The target is a DUF2218 domain-containing protein from Alphaproteobacteria.

Target sequence: MNDQTSSPAAARSTAEVPTASASKYLQQLCKHFQHKVPATFNAYAGRISFPAGDCDLSADDGVLKMTVTAKVASDLAQLQDIVDRHLVRFAFREELKVVWQKA

Starting minibinder sequence: LKGIDKEDLISATREIYSRLSKLDVSKDVRSLIDNLESKVNNLDSYTLEEAPEVLDELLNIALIMDDDGEWGPETEEERKEIYGLFSKFAKGQ

A model of the two together, with the target as the first chain:
Amino acid sequence: MNDQTSSPAAARSTAEVPTASASKYLQQLCKHFQHKVPATFNAYAGRISFPAGDCDLSADDGVLKMTVTAKVASDLAQLQDIVDRHLVRFAFREELKVVWQKA
Amino acid sequence: LKGIDKEDLISATREIYSRLSKLDVSKDVRSLIDNLESKVNNLDSYTLEEAPEVLDELLNIALIMDDDGEWGPETEEERKEIYGLFSKFAKGQ
């Protein structure tokens, strides 16, 4: 079977979001989801463990980097949507553009 | 972000708090709302840098209510109006 066309395999995607509030949003996202799923974080790094996969976050030099890793590739869009919908809402006072790139 | 009037921010923050306070919510959400009462009542003494933090806490509560399914058919119009108040600060004035 050709692995290049497999949809059931794990899949990964990253977004790098320029913002002066990168650490603030990282902590808000992790703290928000911590009430429903395991999450650990500090001012610079975090991890949210959703049932469908993980979101790893880093805040460095004015950039929020978010990497989602889906256990099954068909769940990748769901993880992307969950994370960026909440980010945009927390960042209601500025306009953020979230562009996901396939890893 | 230009043109944010402190009085407009305070007024919107108090209105959001008042509307959330009237809703029938879980004990956990009620506790979060109640914990903000003192901050909301004293918003006039806050700086323009401090006051948005209270608005952020109210937003987190509204989002928790979304995630936990605490908005229902009877509160959908109120939900839209509350998020409408947040959106007044979403894109520059």
């Amino acid at each position: 079977m050709n692995d290049q066309t497999s949809s059931p395999a794990a899949a990964r995607s990253t977004a790098e979001v320029p913002t002066a509030s990168a650490s603030k949003y990282l902590q808000q996202l992790c703290k928000h989801f911590q009430h429903k799923v395991p999450a650990t974080f500090n001012a610079y790094a975090g991890r949210i463990s959703f049932p469908a996969g993980d979101c790893d976050l880093s805040a460095d030099d004015g950039v929020l980097k978010m990497t989602v890793t889906a256990k099954v590739a068909s769940d990748l869009a769901q993880l992307q949507d969950i994370v960026d919908r909440h980010l945009v809402r927390f960042a209601f006072r500025e306009e953020l553009k979230v562009v996901w790139q396939k890893a | 972000l230009k043109g944010i009037d402190k009085e407009d921010l305070i007024s919107a923050t108090r209105e959001i708090y008042s509307r959330l306070s009237k809703l029938d919510v879980s004990k956990d959400v009620r506790s979060l709302i109640d914990n903000l009462e003192s901050k909301v009542n004293n918003l006039d003494s806050y700086t323009l840098e401090e006051a948005p933090e209270v608005l952020d806490e109210l937003l987190n509560i509204a989002l928790i209510m979304d995630d936990d399914g605490e908005w229902g058919p009877e509160t959908e119009e109120e939900r839209k109006e509350i998020y409408g108040l947040f959106s007044k600060f979403a894109k520059g004035q």

Every structure and every effect on binding described here is computed, not measured.

N60D/L63I, in helix 3, renders the binder about as sticky toward the target, by prediction, as the starting design, which remains the baseline. Like the asparagine, binder D60 hydrogen-bonds to target H32 and rests against F90, while binder I63 keeps the leucine's contacts with target R89 and F90. Both new side chains also lean on target H32, and binder D68 gains a salt bridge to target K36, without net benefit.

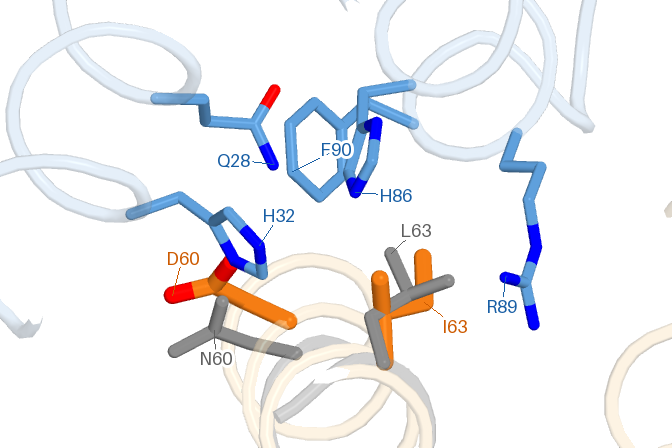
N60D/L63I is shown near target H32, R89 and F90, with old side chains gray, new ones orange and target residues blue. These views use one predicted model apiece and draw its polar contacts as dashes; the text goes by what most predictions agree on, which may be fewer bonds.

L63D leaves the binder's predicted hold looser than the baseline's. The leucine lies against target R89 and F90; the aspartate keeps F90 and hydrogen-bonds to target H32, with the binder in a different pose. A charge is probably unwelcome beside the aromatic ring, though the shift complicates that reading.

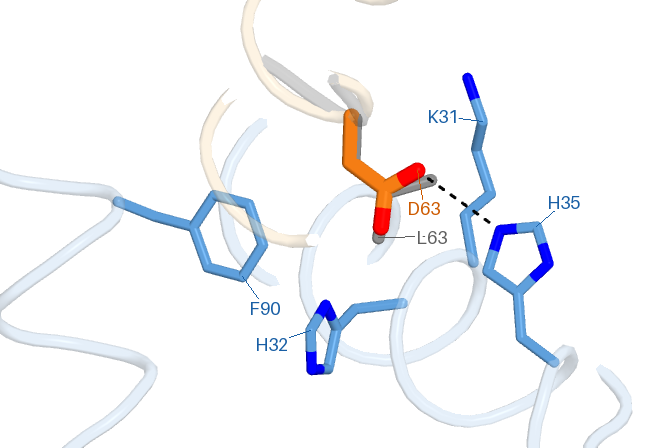
L63D is shown with target K31, H32, H35 and F90, the old binder overlaid on the new pose.

The D28Y variant is predicted to bind far more strongly and becomes the baseline. In binder helix 2, the aspartate has no stable partner, whereas the tyrosine meets target loop residue H35. A broad ring against the histidine plausibly supplies the gain. Binder D67 also loses a backbone hydrogen bond to target K36, which now pairs with binder D68.

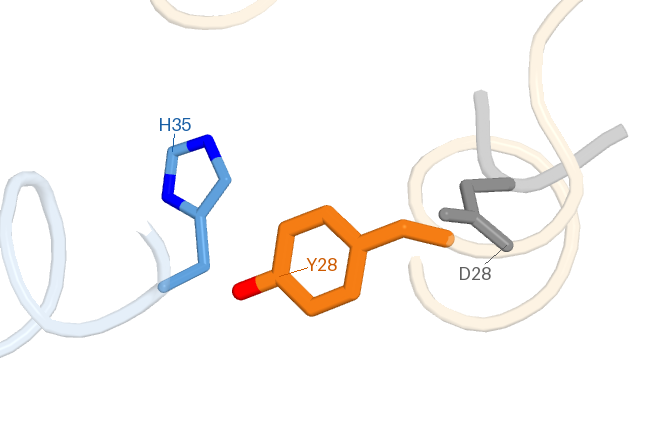
D28Y is shown beside target H35.

Y28L pushes predicted binding downward, so the tyrosine stays. Leucine still reaches target H35, suggesting that an aromatic ring offers more than contact alone. The effect may be partly indirect: binder L59 gains contact with target F90, but binder D56 loses its salt bridge to target R93.

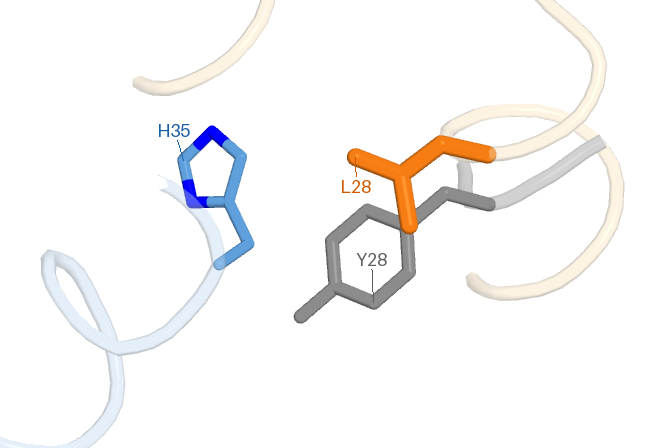
Y28L is shown beside target H35.

The next change is N60D alone, and the predicted outcome is a decline. The hydrogen bond to target H32 and the contact with F90 persist, with added packing against H32, so the local contacts offer little explanation. Farther off, binder Y83 loses contact with target R89.

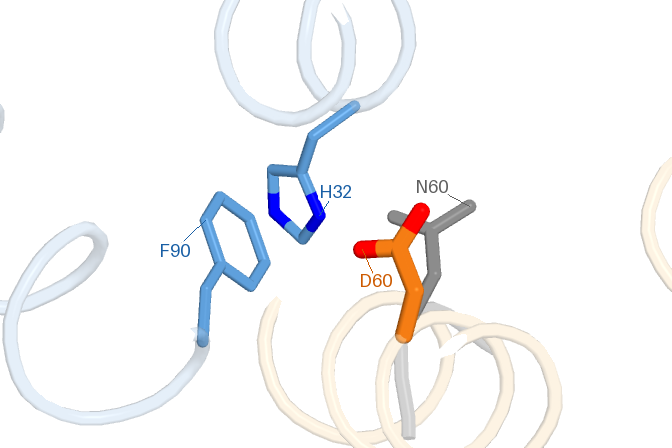
N60D is shown with target H32 and F90.

In the model, I64N makes the binder less sticky. This helix 3 isoleucine nestles against target H32 and H35. Asparagine keeps the first contact and hydrogen-bonds to H35, while binder D68 loses its own bond to that histidine. Trading nonpolar cover for a competing polar group seems unprofitable, despite a new salt bridge from binder D67 to target K36.

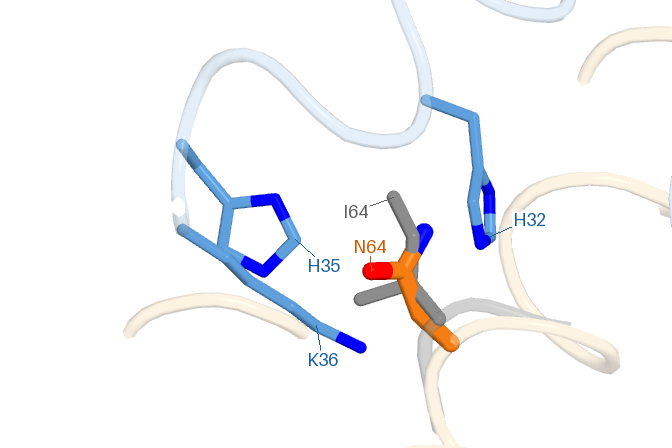
I64N is shown with target H32, H35 and K36.

D56G leaves the computed hold much looser. From helix 3, the aspartate forms salt bridges with target K24 and R93; glycine merely grazes target F92. Losing those charge pairs is the likely cost, and glycine may also destabilize the helix. A new contact between binder P52 and target R93 does not compensate.

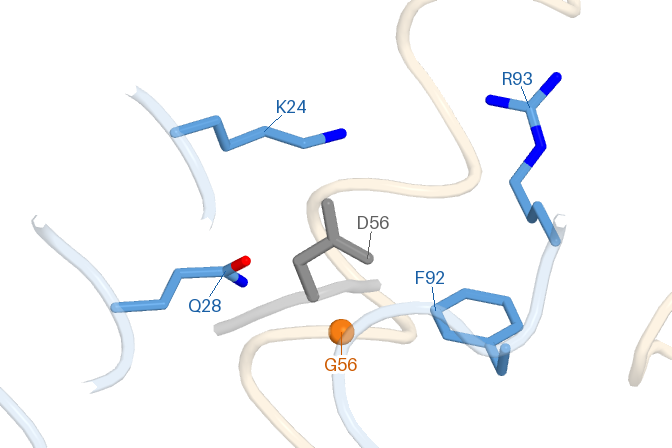
D56G is shown with target K24, Q28, F92 and R93.

All told, the D66E/F86I variant is expected to bind more strongly, and both changes join Y28 in the baseline. In binder helix 4, F86 only brushes target F92, whereas I86 settles against it. Binder position 66, in helix 3, has no lasting target contact with either side chain in this comparison. A better nonpolar fit is a plausible reason, but neither change is tested alone.

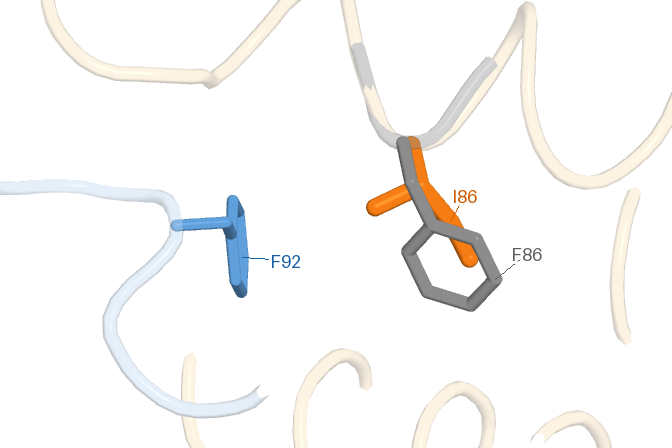
F86I is shown beside target F92.

L63I, now on its own, pushes predicted binding sharply downward. Isoleucine retains target R89 and F90 and adds H32, and binder Y83 gains a hydrogen bond to target R89, so the contacts do not explain the loss. Branching near the backbone may fit poorly here, yet the same change is tolerated alongside N60D in the starting design, so any penalty appears to depend on context.

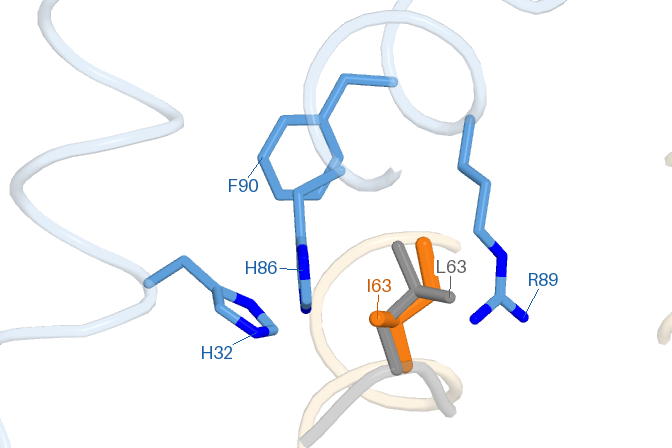
L63I is shown with target H32, H86, R89 and F90.

With the change N60T, the computed outcome is a steep decline. Asparagine hydrogen-bonds to target H32 and lies against F90, while threonine only skims target Q28, H32 and F90. Its polar group probably sits too close to the backbone to reach the histidine.

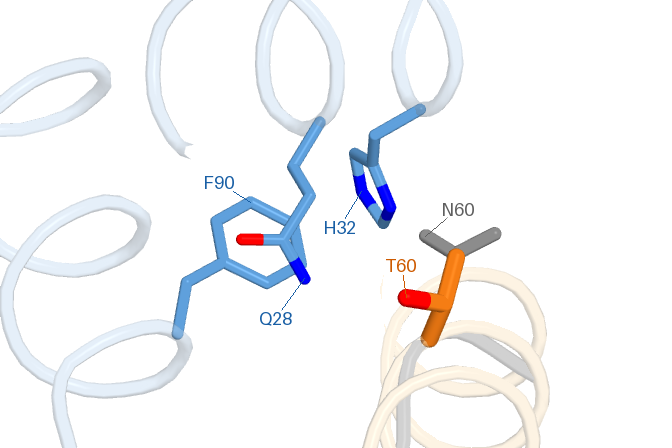
N60T is shown with target Q28, H32 and F90.

D56Q/I64T renders the modelled binder far less sticky. Binder Q56 gives up the salt bridges to target K24 and R93 for contacts with Q28, F90 and F92 and a hydrogen bond to the F90 backbone. Binder T64 replaces packing against target H32 and H35 with a hydrogen bond to H32. Lost charge and lost nonpolar surface may both matter, and their shares cannot be separated.

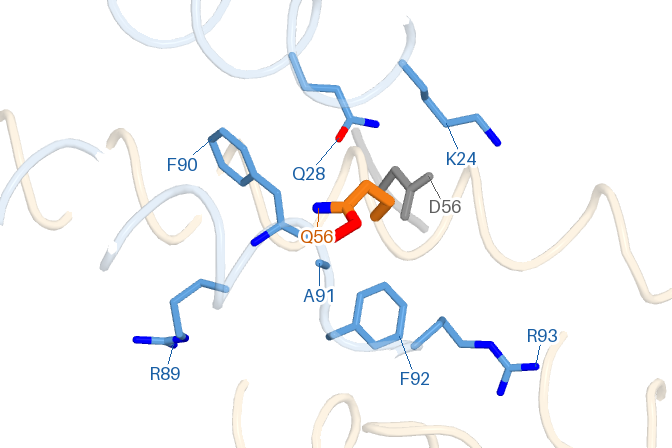
D56Q is shown with target K24, Q28, F90, F92 and R93.

D56P loosens the predicted hold relative to the baseline. Proline makes only glancing contact with target Q28, and the salt bridges to target K24 and R93 again disappear. Proline can distort a helix, but the missing charge is what all the replacements here share.

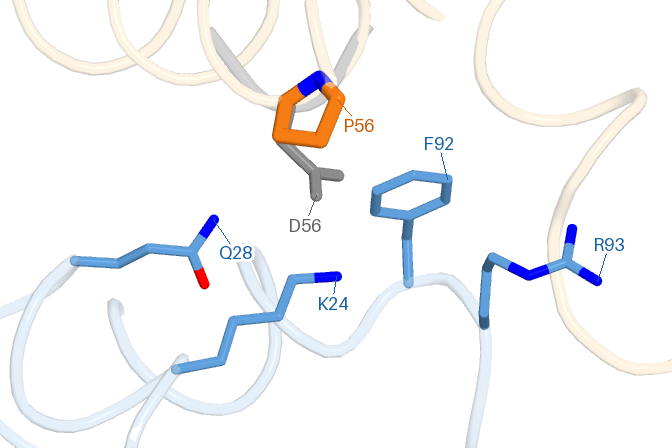
D56P is shown with target K24, Q28, F92 and R93.

The D68L variant is computed to bind far more weakly. This helix 3 aspartate hydrogen-bonds to target H35 and pairs with K36. Leucine simply rests against H35, as binder D67 now does too. Packing apparently cannot stand in for the polar interactions with this target loop.

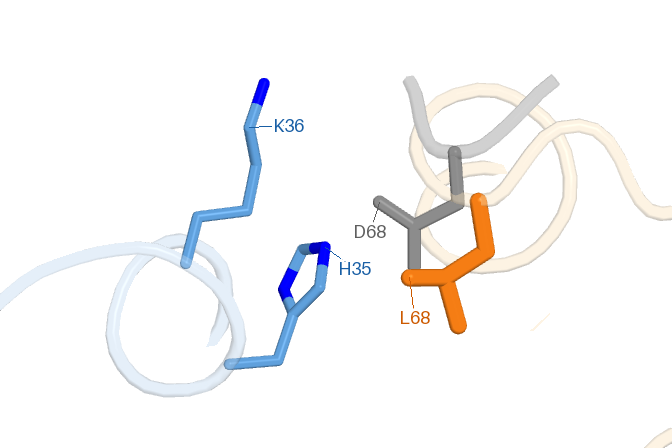
D68L is shown with target H35 and K36.

P52D pushes predicted binding upward and enters the baseline. The helix 3 proline scarcely reaches target R93, whereas aspartate makes both a salt bridge and a backbone hydrogen bond with it. These plausibly outweigh the lost contact between binder L55 and target F92. Binder Y83 also switches from packing against target R89 to hydrogen-bonding with it.

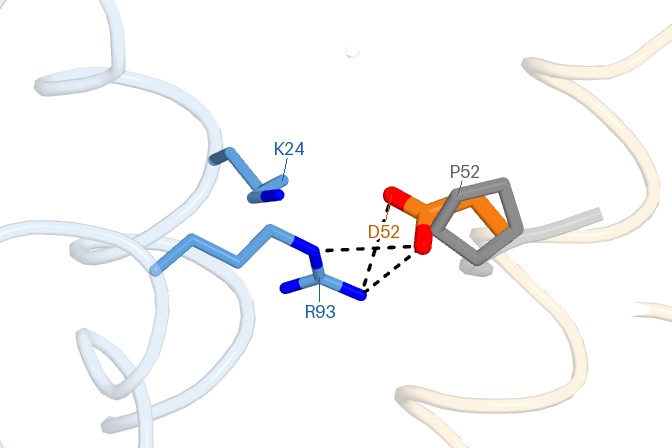
P52D is shown with target K24 and R93.

The change Y83W is made in binder helix 4, and the predicted result is a decline. Tryptophan lies against target R89 but lacks the tyrosine's hydrogen bond to it, which suggests that the hydroxyl is worth more than a larger ring. A new contact between binder L1 and target R93 does not make up the difference.

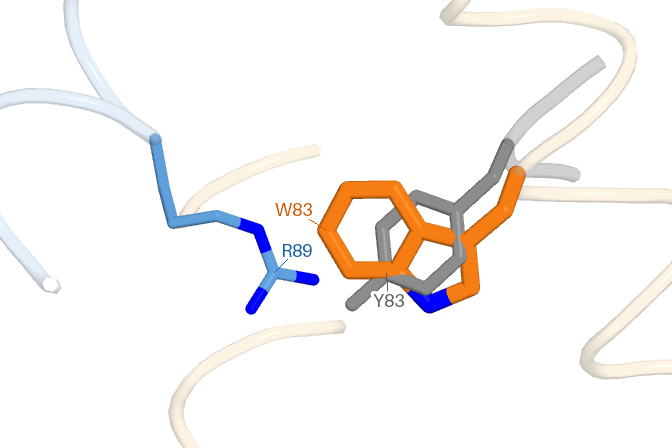
Y83W is shown beside target R89.

On this baseline, N60D makes the binder neither appreciably more nor less sticky in the prediction, so the asparagine stays. Both side chains hydrogen-bond to target H32 and sit against H32 and F90, although binder Y83 loses its hydrogen bond to target R89. The contacts do not reveal why the change costs less here than before.

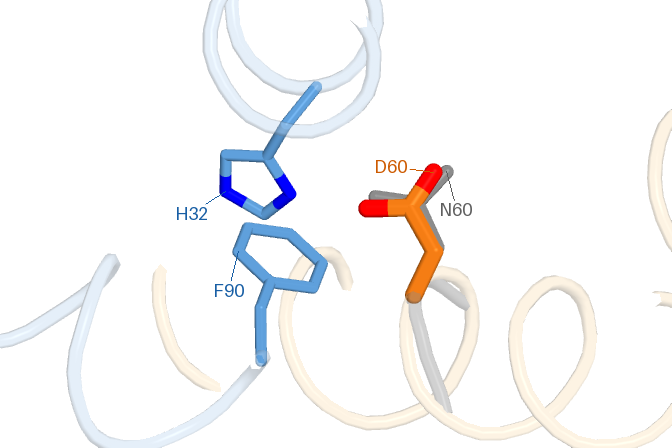
N60D is shown with target H32 and F90.

The best design carries D28Y/P52D/D66E/F86I. It is predicted to bind far better than the start, through a confidently modelled interface.

Final sequence: LKGIDKEDLISATREIYSRLSKLDVSKYVRSLIDNLESKVNNLDSYTLEEADEVLDELLNIALIMEDDGEWGPETEEERKEIYGLISKFAKGQ

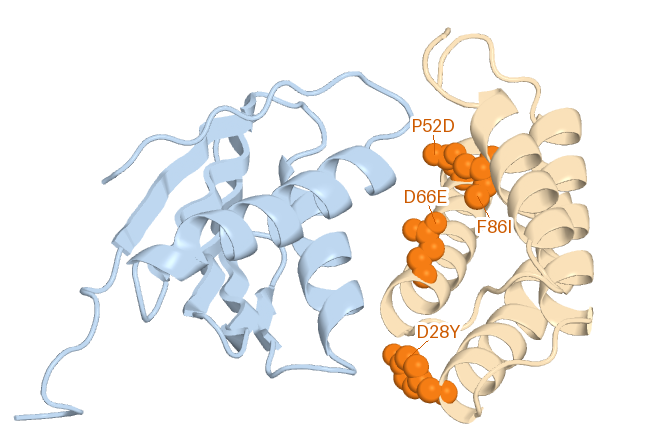
The whole final complex is shown with the target pale blue, the binder pale orange and side chains that differ from the start as orange spheres.

The predictions favor a binder whose helix 3 places acidic side chains on either side of a largely nonpolar center. On one side, binder D52 pairs with target R93, and binder D56 with target K24 and R93. On the other, binder D68 engages target H35 and K36. In the final model, binder E66 also pairs with target R89 and binder D67 hydrogen-bonds to target H32 and H86, though their individual worth is untested. In the center, binder L59, L63 and I64 cover target F90, F92, H32 and H35, while binder position 60 needs a polar group that reaches H32, with asparagine more dependable than aspartate.

From the flanking helices, the predictions favor tyrosine at binder position 28 against target H35, tyrosine at 83 bonded to target R89 and, less certainly, isoleucine at 86 against target F92. They disfavor removing the binder's charge at 56 or 68, replacing leucine at 63, making 64 polar, using threonine at 60, and exchanging the tyrosines for leucine at 28 or tryptophan at 83. Added contacts alone are a poor guide to predicted binding, particularly when they come at the cost of a salt bridge.